# Reading a minibinder's interface with ribosomal protein eL31

Our target is the large ribosomal subunit protein eL31 from Halobacterium salinarum.

Target sequence: MSASEFDDRFVTVPLRDVTKVPSHERAGEAMNIIRQHLAKQFAVDEDAVRLDPSINDAVWSEGNNNPPRKLRVHAGSFAEDGETVVEADYEG

Starting binder sequence: SEERRRRVEKKIRLMERLTDMYVEYRARKREKGPDARLFSRAALVAKFERVKARMRARILAAAQ

Predicted complex (target, then binder):
């Protein structure tokens, strides 16, 4: 019935709220924030979002106590029959 | 150029990974649903192998 649709775009995810947790928890919290942001932006459940390991690498690239204030990720979406899935990775 | 070719290849890989993710996502939901015994994972996979081939061709054509 509906056509299969693939799309990709860059999404900038604000990460300042990561500072609300202790520094040793910040990478995990950053990944949660990114997943939640993408889920909200694409209107999907969080379990429909997958984050490539390159995003985790980018979050840690400047050390434990210096998370970026935002991260631009490359996100793809695929939609069929009213359901959408999302995957994102980081290219810089 | 090589950079353009690399971006096109990455787009194809992303599309293929997403389509496979969609198939797994739908298969898991259908296998847990009320009509699980009517569901064929193999049929779903076969359908979306054809979808991936079509989308790959479109991405390559758009890059020409």
């Amino acid at each position: 019935m509906s056509a299969s649709e693939f799309d990709d775009r860059f999404v900038t995810v604000p990460l300042r709220d990561v500072t609300k947790v202790p520094s040793h928890e910040r990478a995990g919290e950053a990944m949660n924030i990114i997943r939640q942001h993408l889920a909200k932006q694409f209107a999907v459940d969080e379990d429909a979002v997958r984050l490539d390991p390159s995003i985790n690498d980018a979050v840690w690239s400047e050390g434990n106590n210096n998370p970026p204030r935002k991260l631009r990720v490359h996100a793809g979406s695929f939609a069929e029959d009213g359901e959408t899935v999302v995957e994102a990775d980081y290219e810089g | 150029s090589e950079e353009r070719r690399r971006r096109v290849e990455k787009k194809i890989r992303l599309m293929e990974r997403l389509t496979d993710m969609y198939v797994e996502y739908r298969a898991r939901k259908r296998e847990k649903g009320p009509d699980a015994r009517l569901f064929s994972r193999a049929a779903l996979v076969a359908k979306f192998e054809r979808v991936k081939a079509r989308m790959r061709a479109r991405i390559l054509a758009a890059a020409q």

Every structure and binding outcome here is a computed prediction, not a measurement.

## 1. Mutant Y22M/M55H

With Y22M/M55H in place, the binder is predicted to outperform the starting design by a wide margin. Let's take the two sites in turn. On the binder's first helix, Tyr22 lies against target Phe78, Glu80, Glu83 and Val85 and hydrogen-bonds to the Glu80 backbone. Met22 gives up Glu80, keeps the others and adds Thr84. On the second helix, Met55 touches target Phe78, whereas His55 meets target Phe6 and hydrogen-bonds to Ser4.

A flexible methionine may fit more easily, or the histidine may supply a polar anchor, but we cannot divide the credit. Both edits go forward into the template, our name for the best design so far.

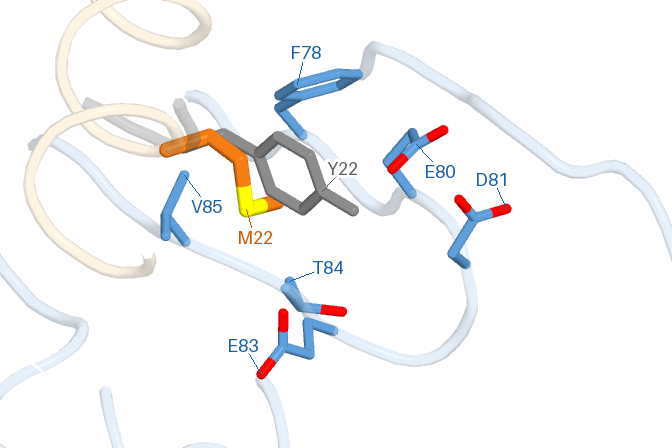
Y22M near target Phe78, Glu80, Glu83, Thr84 and Val85, with the old side chain gray, the new one orange and the target's residues blue. Dashes in these pictures mark polar contacts in a single prediction; only those that persist from model to model count as bonds in the text.

## 2. Mutant R6Y

After R6Y, the binder is expected to show about the same affinity as the template. Neither arginine nor tyrosine makes a lasting target contact from this spot early in the first helix, which probably explains why such different chemistry matters so little. We keep Arg6.

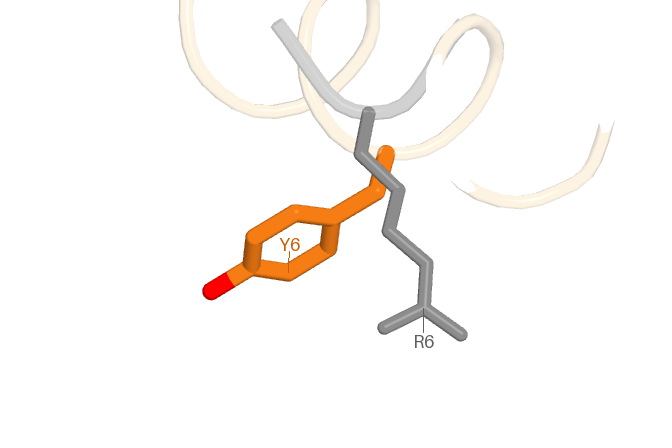
R6Y on the binder, with no target residue near enough to draw.

## 3. Mutant L18I/R26N

L18I/R26N is predicted to impair binding severely. In the template's first helix, Leu18 nestles among target Phe6, Gly76 to Phe78, and Val85 to Glu87. Farther along, binder Arg26 forms salt bridges with target Glu80 and Glu83 and hydrogen-bonds to the Glu80 backbone.

The mutant cannot be placed reliably on the target, so we reason from chemistry. Isoleucine branches nearer the backbone than leucine and may fit poorly, while asparagine lacks arginine's reach and charge. Either could be responsible, and we take neither.

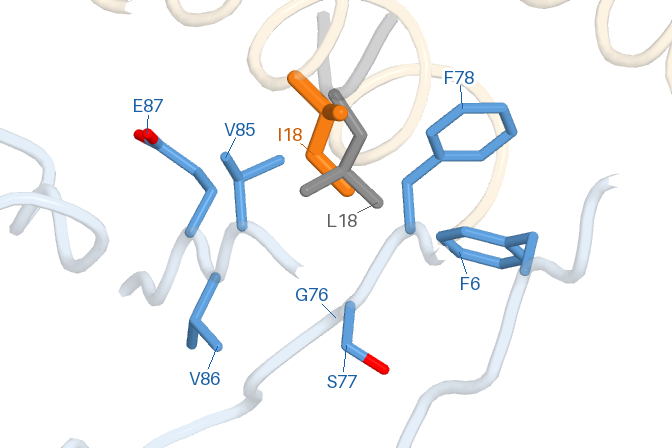
L18I among target Phe6, Gly76, Ser77, Phe78, Val85, Val86 and Glu87.

## 4. Mutant K47L

Predicted binding after K47L is much weaker than the template's. From the binder's second helix, Lys47 pairs with target Glu80 and Asp81. Leucine has no charge to offer those acids, and the mutant has no dependable modeled position. We can infer that this acidic patch prefers a positive partner, and Lys47 stays.

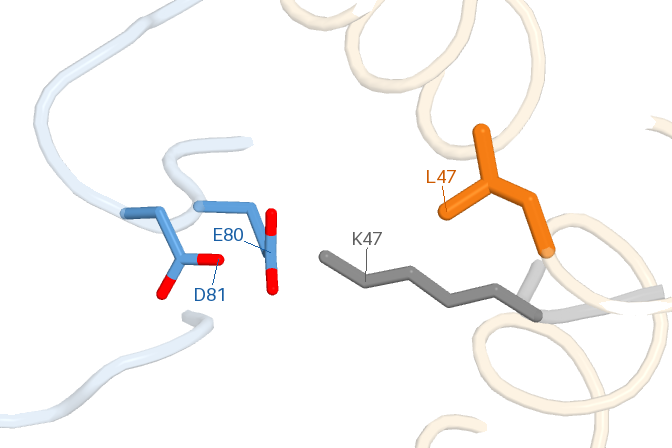
K47L beside target Glu80 and Asp81, with the mutant overlaid on the template's pose.

## 5. Mutant M21I

Modeling suggests that, upon M21I, the binder loses much of the template's affinity. Met21, on the first helix, stretches across target Ala48, Val49, Arg50, Val85 and Val86. With isoleucine, no convincing complex emerges. Notice that both side chains are hydrophobic, so the likely issue is shape: the site may need a longer, unbranched chain. We keep Met21.

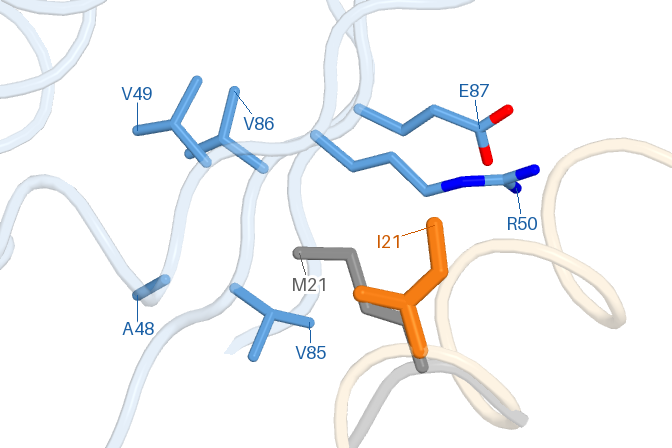
M21I overlaid on the template's pose, near target Ala48, Val49, Arg50, Val85 and Val86.

## 6. Mutant M21I/F48I

With M21I/F48I in place, the binder is predicted to fall far short of the template. Besides replacing Met21 again, this mutant removes the ring of binder Phe48, which rests on target Phe78 and Glu80 from the second helix. Its placement is too uncertain to show us new contacts. Since M21I alone already brings a large predicted loss, we learn little about F48I, and the template stands.

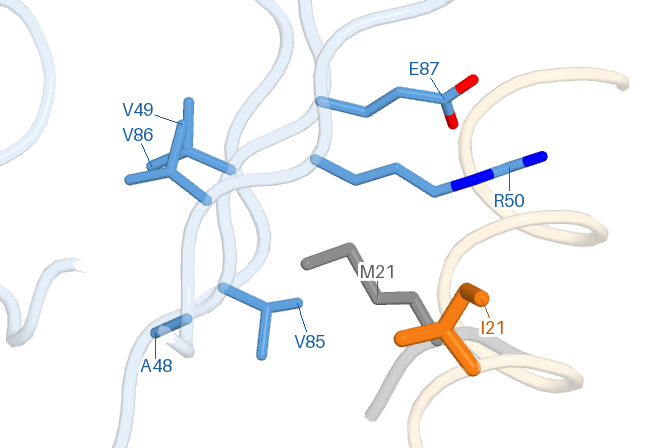
M21I from the double mutant, overlaid on the template's pose near target Ala48, Arg50 and Val85.

## 7. Mutant M15V/Y25I

After M15V/Y25I, the binder is expected to gain affinity over the template. Both edits are on the first helix. Val15 touches target Phe6, as Met15 does. Tyr25 covers target Asp47, Ala48 and Val85, while Ile25 only grazes Val85.

Elsewhere, binder Lys10 gains a salt bridge to target Asp89, binder Lys47 loses its bridge to target Asp81, and some packing rearranges. These contacts offer no clear explanation for the gain. Both edits enter the template.

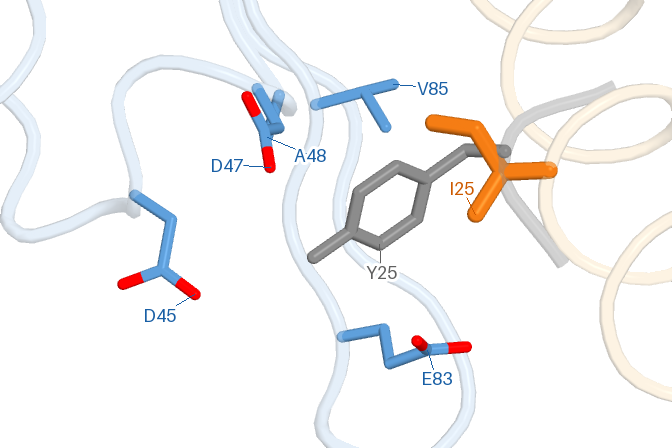
Y25I near target Asp47, Ala48 and Val85.

## 8. Mutant R26V

R26V is expected to impair binding badly relative to our new template. Binder Arg26 holds target Glu80 and Glu83 through salt bridges and a hydrogen bond to the Glu80 backbone; valine maintains no contact. Binder Lys47 regains target Asp81, evidently without making up the difference. Because this edit stands alone, it is good evidence that arginine's reach, charge or both matter here. Arg26 stays.

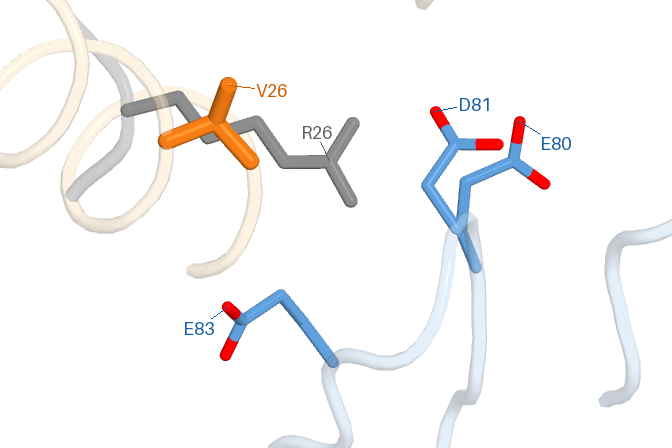
R26V beside target Glu80, Asp81 and Glu83.

## 9. Mutant L14F/R26E

Computed binding after L14F/R26E is far weaker than the template's. On the first helix, Leu14 touches target Phe6, Gly76 and Glu87, and phenylalanine extends that footprint to Asp8, His74, Ala75 and Asp89. But look at binder position 26: the salt bridges disappear, and glutamate puts a negative charge near target Glu83.

Turning attraction into repulsion plausibly explains the loss and could mask any effect of the larger ring. Neither edit goes forward.

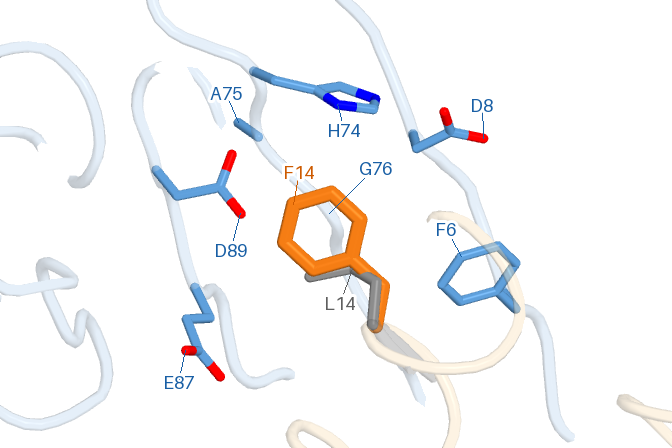
L14F among target Phe6, Asp8, His74, Ala75, Gly76, Glu87 and Asp89.

## 10. Mutant M22K/R26N

Modeling suggests that, upon M22K/R26N, affinity drops far below the template's. Binder Met22 sits against target Phe78, Glu83 and Val85, so lysine would bring a charge onto a partly hydrophobic surface. Asparagine, meanwhile, cannot reproduce the salt bridges of binder Arg26. Both are plausible costs, although we have no trustworthy bound structure to check them against. The template is unchanged.

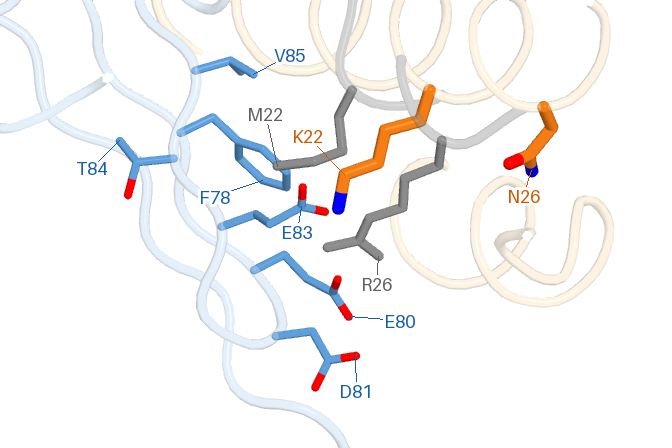
M22K/R26N overlaid on the template's pose, near target Phe78, Glu80, Asp81, Glu83 and Val85.

## 11. Mutant V15M/R26I

With V15M/R26I in place, the binder is predicted to underperform the template substantially. The restored Met15 still touches target Phe6, but Ile26 lets go of target Glu80 and Glu83. Some contacts appear elsewhere, including binder Lys11 with target Phe6 and binder Met22 with target Thr84. Recall R26V: the missing arginine is again the likelier cause. We keep Val15 and Arg26.

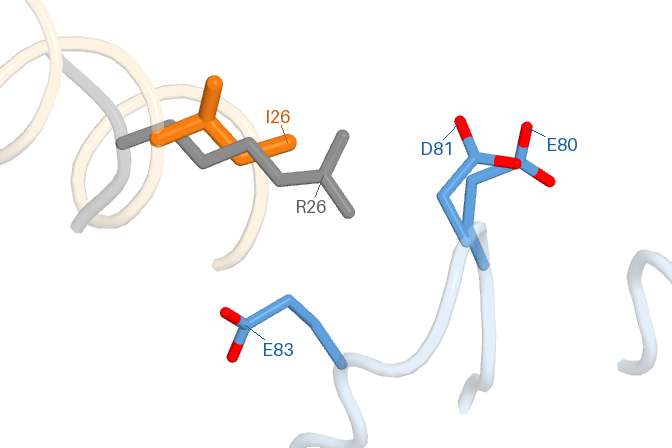
R26I beside target Glu80, Asp81 and Glu83.

## 12. Mutant I25R

After I25R, the binder is predicted to show a gain in affinity over the template. Where Ile25 merely brushes target Val85, Arg25 forms a salt bridge with target Asp47, hydrogen-bonds to its backbone and leans on neighboring Ala48. A long, positive side chain seems to turn an underused position into an anchor on an acidic target helix. Arg25 joins the template.

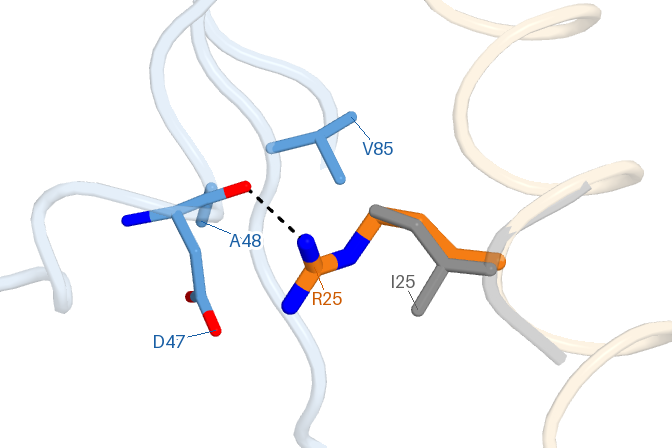
I25R near target Asp47, Ala48 and Val85.

## 13. Mutant M21R

M21R makes little difference to predicted binding compared with the template. Binder Met21 now lies against target Ala48, Arg50 and Val85. Arginine keeps the Arg50 contact and hydrogen-bonds to the backbones of target Ala48 and Val86, while binder Arg17 ends up near the like charge of target Arg50.

The gains and costs may cancel. Set beside M21I, this suggests that length and flexibility count for more here than hydrophobicity alone. We retain Met21.

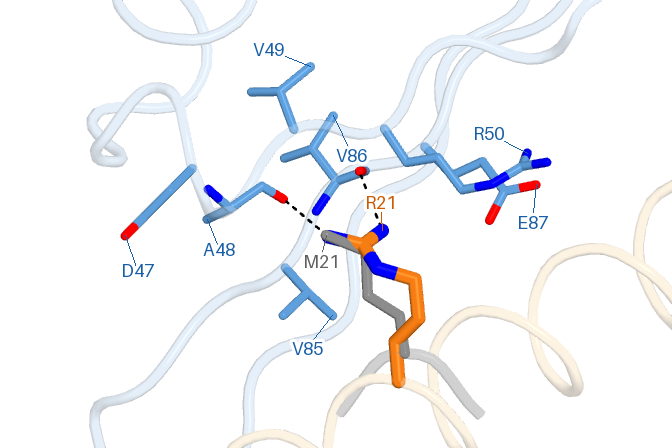
M21R among target Ala48, Arg50, Val85 and Val86.

## 14. Mutant K10R/L18F

Modeled binding after K10R/L18F is much weaker than the template's. On the first helix, Lys10 touches target His74 and Glu91 and pairs with Asp89, and arginine would preserve its charge. Binder Leu18 is closely surrounded by the target's strands, where a phenyl ring may be too bulky. That makes L18F our stronger suspect, but the edits come together and the mutant's binding geometry is unresolved. We adopt neither.

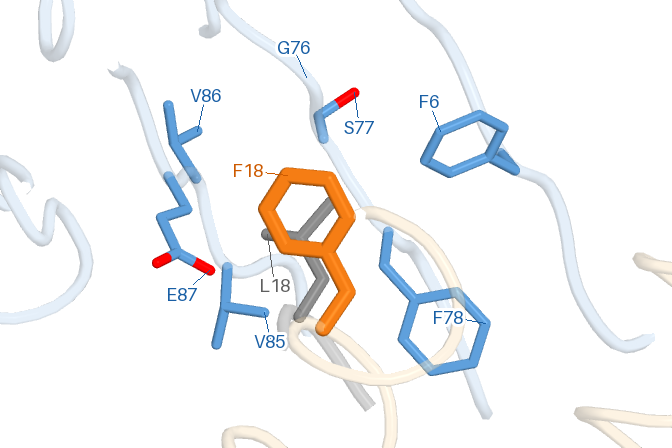
L18F among target Phe6, Gly76, Ser77, Phe78, Val85, Val86 and Glu87.

## 15. Mutant V15M/M22F

Modeling suggests that, upon V15M/M22F, the binder loses a great deal of affinity relative to the template. Here the whole binder shifts. Met15 meets target Asp8 instead of Phe6, and Phe22 keeps target Phe78 and Val85 but trades Glu83 for Glu80 and Glu87. Binder Leu18 picks up target His74 and Ala75, while binder Lys10 loses target His74 and Asp89.

Perhaps the rigid ring is harder to accommodate than methionine, though Met15 could also contribute. The template stays as it is.

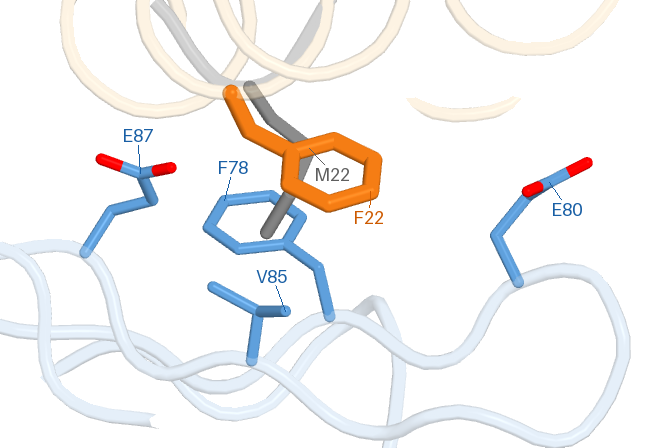
M22F near target Phe78, Glu80, Val85 and Glu87, with the template overlaid on the mutant's pose.

## 16. Mutant E16Y

With E16Y in place, the binder is predicted to roughly match the template. Although position 16 lies on the first helix between interface residues, neither glutamate nor tyrosine engages the target consistently. The ring presumably has nothing to rest against, and we keep Glu16.

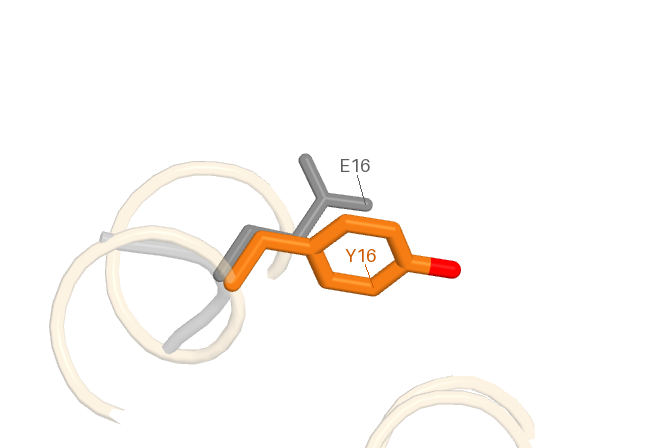
E16Y on the binder, with no target residue close enough to show.

## 17. Mutant F48L

After F48L, the binder is expected to show a large loss in affinity relative to the template. Leucine touches the same target residues as phenylalanine, Phe78 and Glu80, so we have to look farther away. Binder His55 loses its hydrogen bond to target Ser4, and binder Leu14 and Ile59 lose their current contacts with target Glu87 and Phe6, respectively, although binder Lys47 regains target Asp81.

One reading is that the aromatic ring helps seat the second helix, and leucine fills the space less well. Phe48 stays.

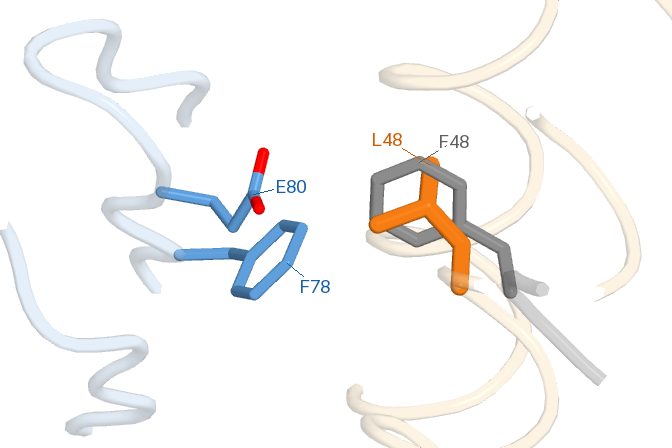
F48L beside target Phe78 and Glu80.

## What this target wants from a binder

The best design overall is mutant 12. It carries M15V/Y22M/Y25R/M55H relative to the starting design and is predicted to bind far better than it.

Final binder sequence: SEERRRRVEKKIRLVERLTDMMVERRARKREKGPDARLFSRAALVAKFERVKARHRARILAAAQ

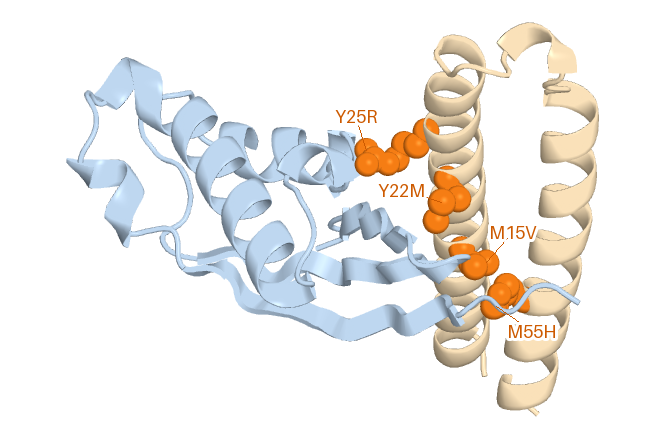
The whole final complex, with the target pale blue, the binder pale orange and the side chains that differ from the start as orange spheres.

So what do we take away? The predictions favor a closely fitted hydrophobic center. Binder Leu14, Val15, Leu18, Met21 and Met22 line the target's strands around Phe6, Phe78 and Val85, supported from the second helix by Phe48, Val51 and Ile59. Binder position 21 appears to need a long, flexible chain, either methionine or arginine, and position 48 favors its aromatic ring. Met22 and the hydrogen-bonding His55 are favored as a pair, and Val15 is likewise never tested alone.

Around that center, the predictions favor long, positive side chains facing the target's acids. The clearest cases are binder Arg25 with target Asp47, binder Arg26 with target Glu80 and Glu83, and binder Lys47 with target Glu80.

They argue against replacing binder Arg26 with a shorter neutral or acidic residue, and against leucine at 47 or 48 or isoleucine at 21. With less certainty, because those edits come in pairs, they also disfavor isoleucine or phenylalanine at 18 and lysine or phenylalanine at 22. For predicted affinity, match the shape in the center and the charge around the rim.